Side-chain changes in a minibinder against a Demequina nucleotidyltransferase

The target is a nucleotidyltransferase family protein from unclassified Demequina.

Target sequence: MLDWDEVRARIVALGMGLDDVILMGSGPMLAHGLVDRIGDVDLVARGAAWRHAALCGSSEAGARGDQVVRLHGSVEVFSGWFGRPADEVFATASRVDGILVGSLEEVLAFKLVLGRPKDLPHIAILREAIRRSGTSFS

Starting binder sequence: MRYTLEVERVETEGGERLLAYLYNEDDKVVLVFFAKDAREAIREMRKAKRKAKSETEREAYQKSIEKIRRFHREGGNAALYVLEVER

The predicted pose of the binder on its target:
């Protein structure tokens, strides 16, 4: 299980352009302090960053149809996200300590699509966080 | 005492589900589940009601059942209900 500093160090060590790599999966929850540790580093990369990742390891089709490169240190790099082009997730990204991270709404959306009971604790935490930060809460 | 029930239809890889959240007065989630349909959601709420640790929780679950029935009748995709429960 990895904390934020360890995740950040692994991303930086890949040598990819940080404007073309985005942290997805549970990573945005970690970056925003909603969880203390995560098990995997899930990245989406585009353009030259994707090509760099594909040179560092063997790409294969993932369970959701996107190409994935599995690297050392529990790092996985995807060419897209749940069948969507990579650029769509970058559109709502924010930067935390130099790392682009997906929005909490994007994390919630993909966990809802998965519909896994094991994600219900994270889904609850995300809804609480989004509710607290939303301008539409009462 | 105030609770909030959110219910929405979500499309998952396993098909359409109802996702229900019950928030307490501090906006903490006290119950969350996926259900296949309103009948299953009511069944899950009844199970929670039987295991409730307080009378206010029990009443919140009962009011949630009533709102899930309303949600089913109205046929919408999402709803948020404020549940006022006596202390």
């Amino acid at each position: 299980m990895l904390d934020w500093d360890e995740v950040r160090a692994r991303i930086v060590a890949l040598g990819m352009g940080l404007d073309d790599v985005i942290l997805m999966g549970s990573g945005p929850m970690l970056a925003h302090g909603l969880v203390d540790r995560i098990g995997d580093v899930d990245l989406v990369a585009r353009g030259a960053a994707w090509r760099h990742a594909a040179l560092c390891g063997s790409s294969e089709a993932g369970a959701r149809g996107d190409q994935v490169v599995r690297l050392h240190g529990s790092v996985e790099v995807f060419s897209g996200w749940f069948g969507r082009p990579a650029d769509e997730v970058f559109a709502t990204a924010s930067r935390v300590d130099g790392i682009l991270v997906g929005s909490l709404e994007e994390v919630l959306a993909f966990k809802l699509v998965l519909g896994r009971p094991k994600d219900l604790p994270h889904i609850a935490i995300l809804r609480e966080a989004i509710r607290r930060s939303g301008t539409s809460f009462s | 005492m105030r609770y909030t029930l959110e219910v929405e239809r979500v499309e998952t890889e396993g098909g359409e589900r109802l996702l229900a959240y019950l928030y307490n007065e501090d906006d903490k989630v006290v119950l969350v589940f996926f259900a296949k349909d309103a009948r299953e959601a009511i069944r899950e709420m009844r199970k929670a009601k039987r295991k409730a640790k307080s009378e206010t929780e029990r009443e919140a679950y009962q009011k949630s059942i009533e709102k899930i029935r309303r949600f089913h009748r109205e046929g919408g995709n999402a709803a948020l209900y404020v549940l006022e429960v006596e202390r």

All structures and shifts in binding described here are computed predictions, not laboratory observations.

Q: The starting binder has no reliably modelled position on the target, so its contacts are unknown. What happens with L19Y in its second strand and K28A in a loop?

A: The mutant scores below the start, which is retained. It cannot be placed reliably either, so no contact explains the drop.

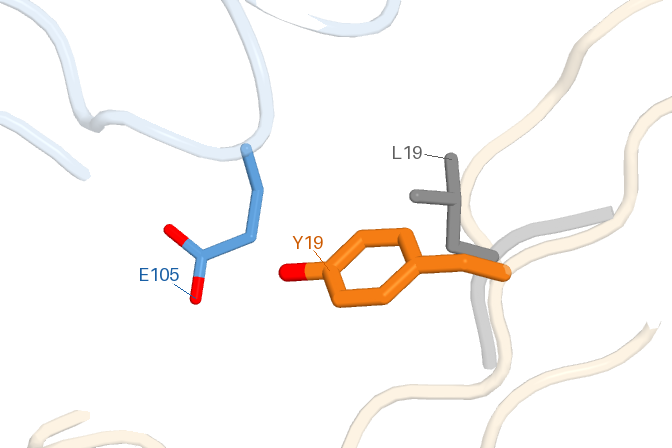
L19Y near target Glu105, with the old binder overlaid on the new pose, the old side chain gray, the new one orange and the target blue. Each close-up shows one of several predicted models, with close polar atoms joined by dashes; only those that persist from model to model count as bonds in the text.

Q: Binder Tyr23, in the second strand, likewise has no assignable partner. How does Y23R fare?

A: Computed binding goes down, and the start remains the best design so far. Placement is still uncertain, leaving the cause open.

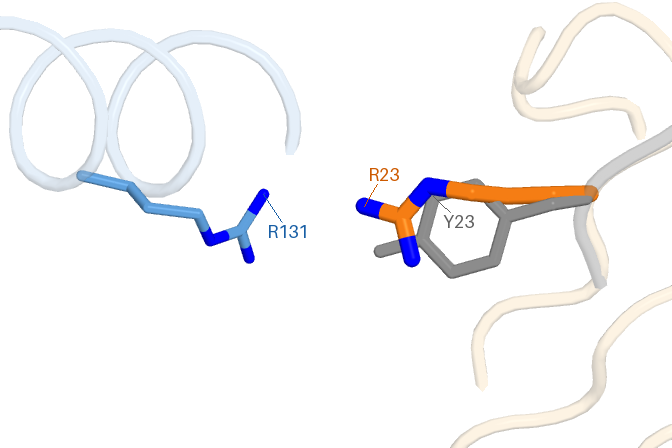
Y23R near target Arg131, with the old binder overlaid on the new pose.

Q: E6Q removes a negative charge from the binder's first strand, where the contacts of Glu6 are unknown. What follows?

A: The mutant scores above the start, and E6Q is carried forward. The binder now has a credible pose, though Gln6 only grazes target Arg127, too lightly to explain the gain.

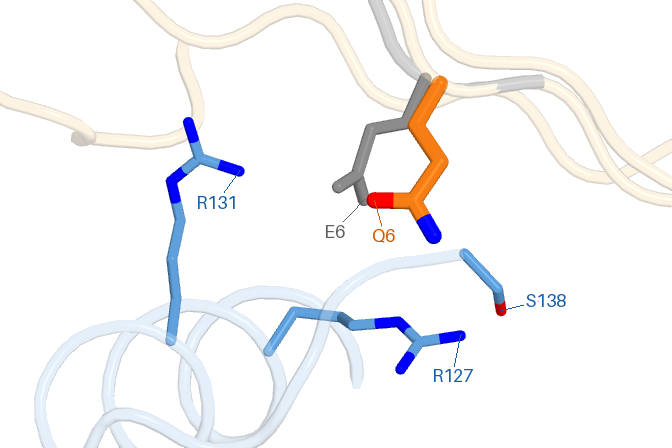
E6Q with target Arg127, Arg131 and Ser138.

Q: On the same strand, binder Glu8 forms a salt bridge with target Arg127. What does E8L do?

A: Computed binding falls steeply, so Glu8 stays. The mutant has no dependable pose, probably because leucine cannot pair with the arginine's positive charge.

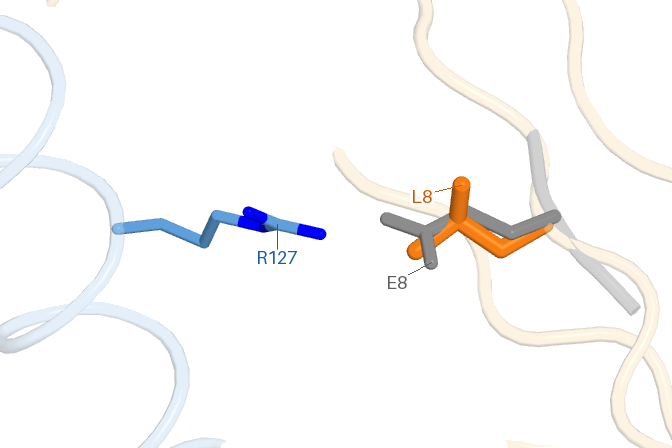
E8L overlaid on the earlier pose, beside target Arg127.

Q: Binder Val29, in a loop, rests against target Ala124 and Glu128 and makes a backbone hydrogen bond to the latter. How does V29Q compare?

A: It scores far below the best design so far and is dropped. The binder's placement becomes uncertain. A compact nonpolar side chain likely fits against this target helix better than a longer, polar one.

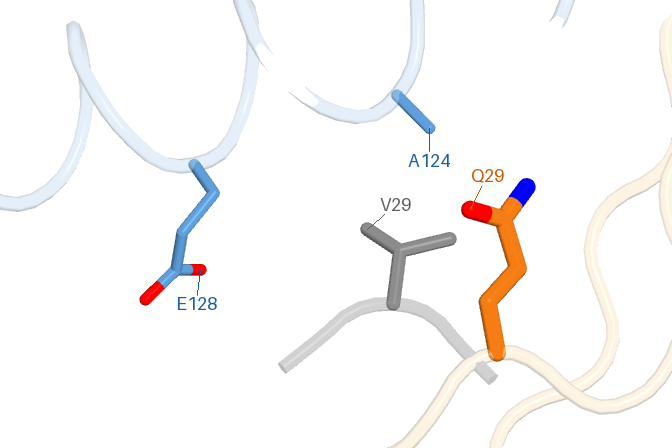
V29Q with target Ala124 and Glu128.

Q: In the same loop, binder Asp27 lies against target Arg131 and forms a salt bridge with it. What comes of D27V?

A: The change is predicted to be very damaging and is not kept. No clear pose remains. The lost charge pair may matter in this design, but valine, which branches close to the backbone, may also suit the loop's shape poorly.

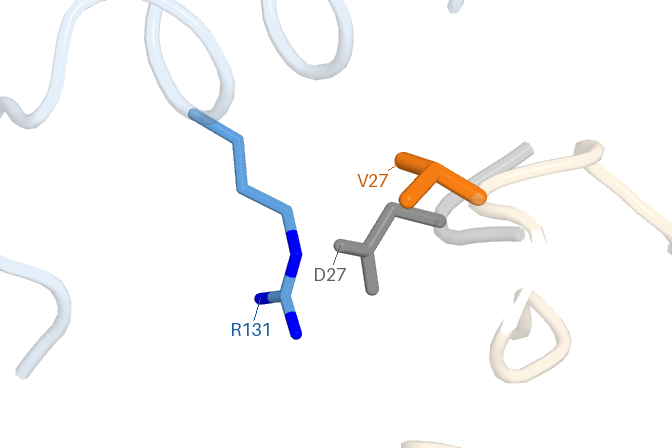
D27V overlaid on the earlier pose, beside target Arg131.

Q: Binder Thr4, in the first strand, just brushes target Arg131, while binder Val32, in the third, contacts target Leu120. What do T4D and V32I do together?

A: Computed binding goes up, and both are carried forward. Asp4 forms a salt bridge with Arg131, and Ile32 reaches target Ile123 and Ala124 as well as Leu120. Binder Lys28 also ends up near the similarly charged target Arg132. The new charge pair or the fuller hydrophobic packing could be responsible, and this mutant cannot separate them.

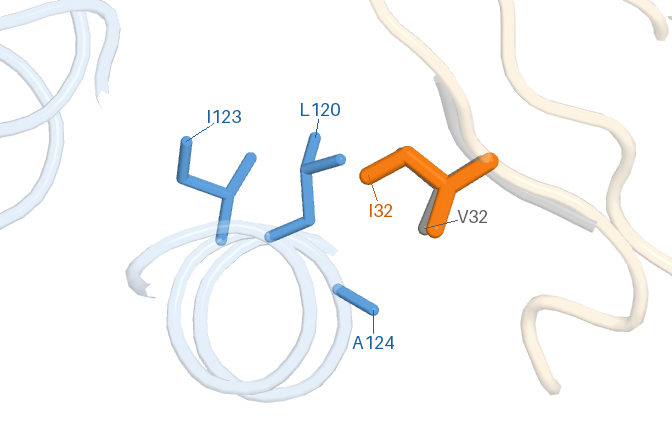
V32I with target Leu120, Ile123 and Ala124.

Q: Binder Asp27 pairs with target Arg131, and binder Lys28 lies against target Glu128 in a salt bridge, close to target Arg132. What if D27N and K28G neutralize both?

A: The mutant scores far below the best design so far, and neither change is kept. It cannot be placed with confidence. Losing both salt bridges is a plausible cause, as is glycine loosening the loop.

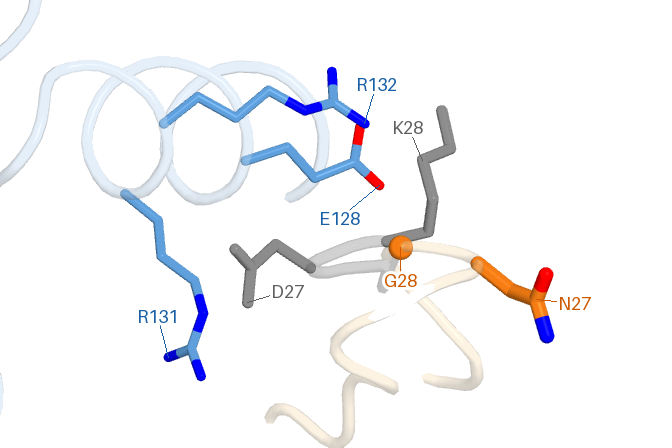
D27N and K28G overlaid on the earlier pose, with target Glu128, Arg131 and Arg132.

Q: Binder Thr12, in a loop, touches target Gly115. Binder Phe34, in the third strand, covers target Gly115, Arg116, Leu120 and Ile123. How does T12M with F34M fare?

A: Computed binding drops sharply, and the pair is discarded. The pose is no longer reliable. Flexible methionine may be a poor substitute for a broad, flat ring, but the loop change could equally be at fault.

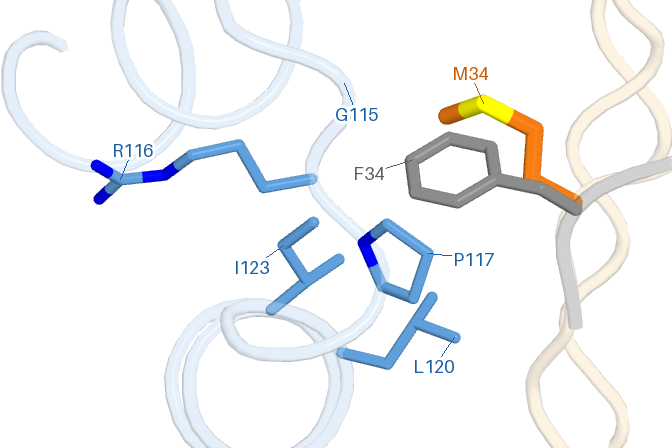
F34M overlaid on the earlier pose, with target Gly115, Arg116, Pro117, Leu120 and Ile123.

Q: T12V swaps a hydroxyl for a methyl on binder Thr12, the neighbor of target Gly115. What is the effect?

A: It is predicted to be highly damaging, so Thr12 stays. The mutant lacks a trustworthy pose. Since valine has nearly the same shape, the hydroxyl probably matters, perhaps in organizing the loop.

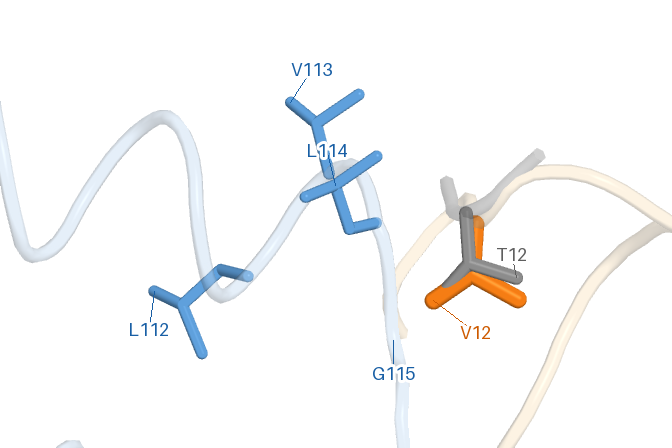
T12V with target Leu112, Val113, Leu114 and Gly115.

Q: Binder Tyr23 now leans on target Arg131. What happens when Y23F removes its hydroxyl?

A: The mutant scores far below the best design so far and is set aside. Phe23 still meets Arg131, but binder Val29 loses its packing and backbone hydrogen bond with target Glu128. The cost may come from a shift in how this particular design sits, rather than from a need for the hydroxyl itself.

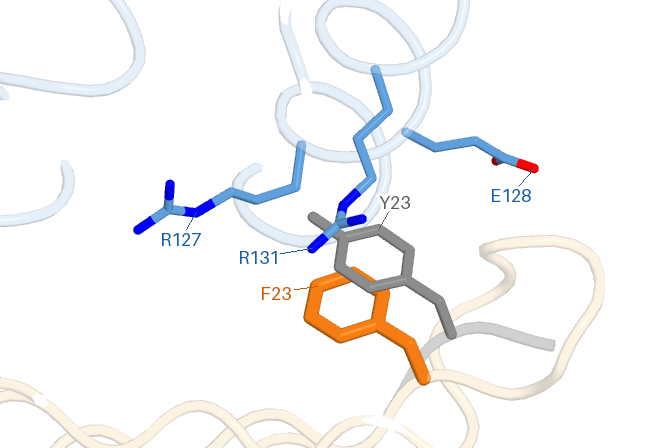
Y23F with target Arg127, Glu128 and Arg131.

Q: Binder Ile32 spans target Leu120, Ile123 and Ala124. What does I32V do, with Asp4 left in the binder?

A: Computed binding goes down a long way, and Ile32 is retained. Valine reaches only Leu120, suggesting that isoleucine's extra carbon fills useful space on this hydrophobic patch. This isolates the value of Ile32, while that of Asp4 remains unsettled.

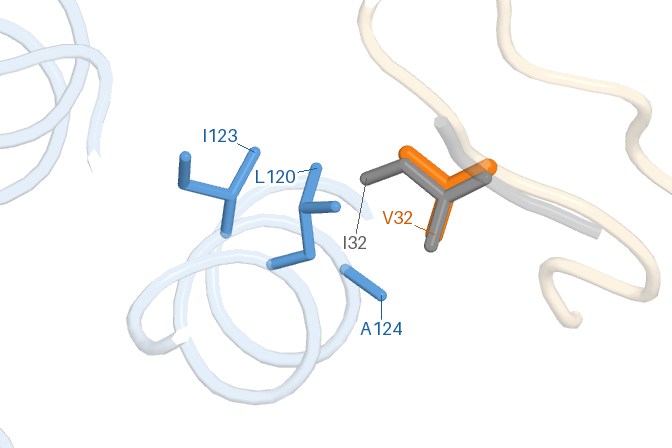
I32V with target Leu120, Ile123 and Ala124.

Q: Binder Tyr21, in the second strand, lies against target Arg127 and hydrogen bonds to it. How does Y21T compare?

A: The change is predicted to be strongly advantageous, giving a new best design so far. Thr21 still touches Arg127, but the hydrogen bond is gone, as is the salt bridge from binder Lys28 to target Glu128. These losses do not explain a gain. Possibly the smaller, strand-favoring threonine relieves crowding around the arginine.

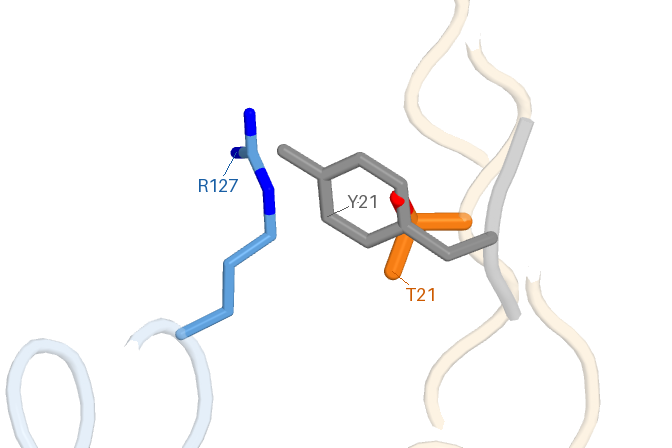
Y21T with target Arg127.

Q: With Thr21 in the binder, its Tyr23 contacts both Arg127 and Arg131 of the target. What does Y23F do here?

A: It scores about level with the best design so far, which keeps Tyr23. Phe23 contacts both arginines, so the ring appears sufficient in this setting. The same change was costly alongside Tyr21, a reminder that outcomes depend on neighboring residues.

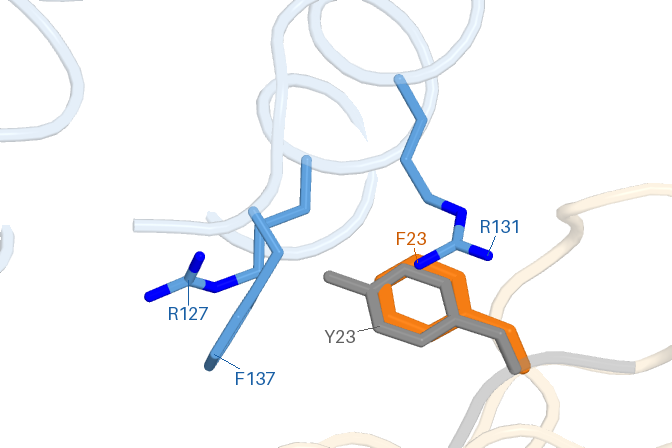
Y23F with target Arg127, Arg131 and Phe137.

Q: Binder Lys28 now just sits near the positive charge of target Arg132. What comes of K28R?

A: Computed binding hardly moves, and Lys28 stays. Arg28 forms a salt bridge with target Glu128 but remains close to Arg132. A charge pair in such mixed surroundings may be worth little.

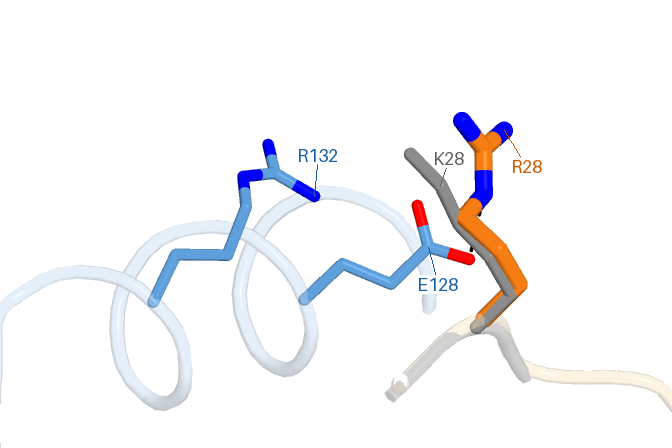
K28R with target Glu128 and Arg132.

Q: Binder Leu80, in the fourth strand, makes only glancing contact with target Phe137 and Ser138. How does L80E fare?

A: It is predicted to be tolerated, without a gain, and is not adopted. Glu80 forms a salt bridge with target Arg131. That arginine already pairs with binder Asp4 and Asp27, so another acid may be redundant.

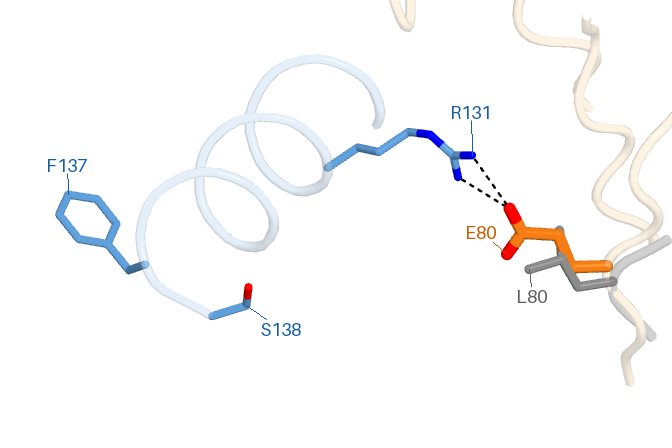
L80E with target Arg131, Phe137 and Ser138.

Q: Binder Asp27 still nestles against target Arg131 in a salt bridge. What is the effect of D27P?

A: The mutant scores about the same as the best design so far, so Asp27 remains. Pro27 gives up the salt bridge but contacts target Arg131 and Arg132, with a backbone hydrogen bond to the latter. These contacts, or a loop shape that suits proline, may compensate. The charge is dispensable here, although the earlier valine was tested in a different background.

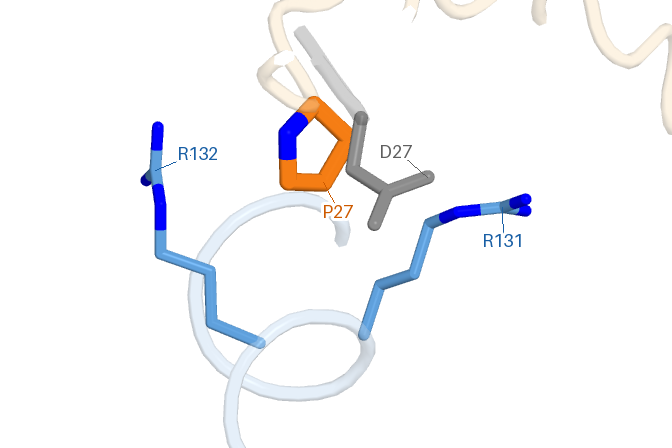
D27P with target Arg131 and Arg132.

Q: T12N puts another polar residue in place of binder Thr12, against target Gly115. What follows?

A: Computed binding falls heavily, and the change is rejected. Asn12 touches target Val113 as well as Gly115, and binder Asp4 gains packing against target Arg131, but binder Val10 loses contact with target Leu112. Taken with T12V, this suggests that the loop needs both threonine's shape and its hydroxyl.

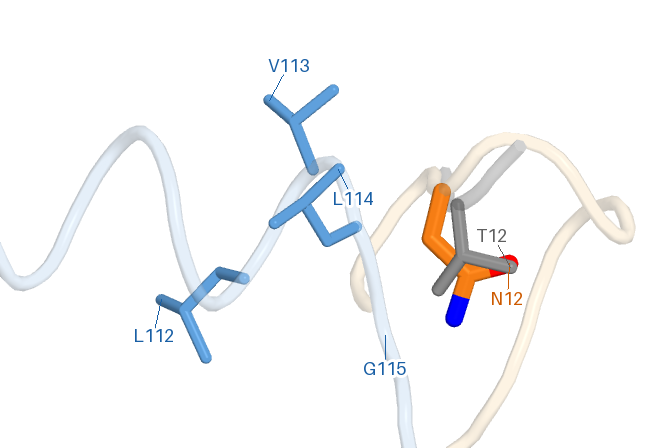
T12N with target Leu112, Val113, Leu114 and Gly115.

Q: Binder Glu8 is still paired with target Arg127. What happens when E8W offers that arginine an aromatic ring?

A: The mutant scores far below the best design so far, and Glu8 is kept. No reliable pose emerges. As with leucine, the likely reason is the missing salt bridge, and bulk may add to the cost.

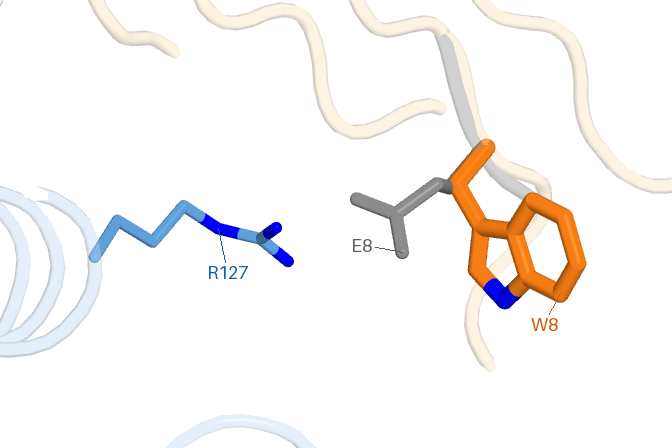
E8W overlaid on the earlier pose, beside target Arg127.

The best design overall carries T4D, E6Q, Y21T and V32I. It scores far above the start, and its interface is predicted with confidence.

Final binder sequence: MRYDLQVERVETEGGERLLATLYNEDDKVVLIFFAKDAREAIREMRKAKRKAKSETEREAYQKSIEKIRRFHREGGNAALYVLEVER

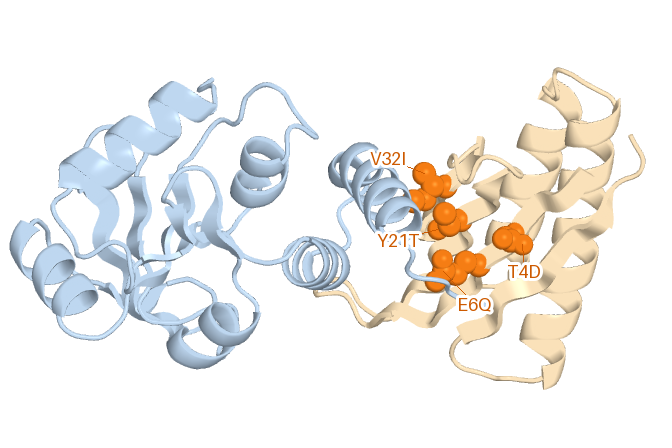
The final complex, with the target pale blue, the binder pale orange and the side chains that differ from the start as orange spheres.

The predictions favor a binder that meets the target's helical arginines with acidic and polar groups. Binder Glu8 pairs with target Arg127, neutral Gln6 hydrogen bonds to it, and a small Thr21 beside it does much better than tyrosine. Binder Asp4 and Asp27 pair with target Arg131, although proline can serve at position 27, and an aromatic ring at binder position 23 lies against both arginines.

They also favor close nonpolar packing over target Leu120, Ile123 and Ala124, supplied by binder Val29, Ile32 and Phe34. Nearby, binder Thr12 sits against target Gly115 and binder Val10 against target Leu112. Binder Glu13 pairs with target Arg64 and makes a backbone hydrogen bond with target Val113, though neither Val10 nor Glu13 is varied here.

The binder changes predicted to be most worth avoiding are hydrophobic replacements for Glu8, substitutes for Thr12, valine at 27 or 32, glutamine at 29, and D27N combined with K28G. Extra salt bridges from positions 28 and 80 bring no computed gain.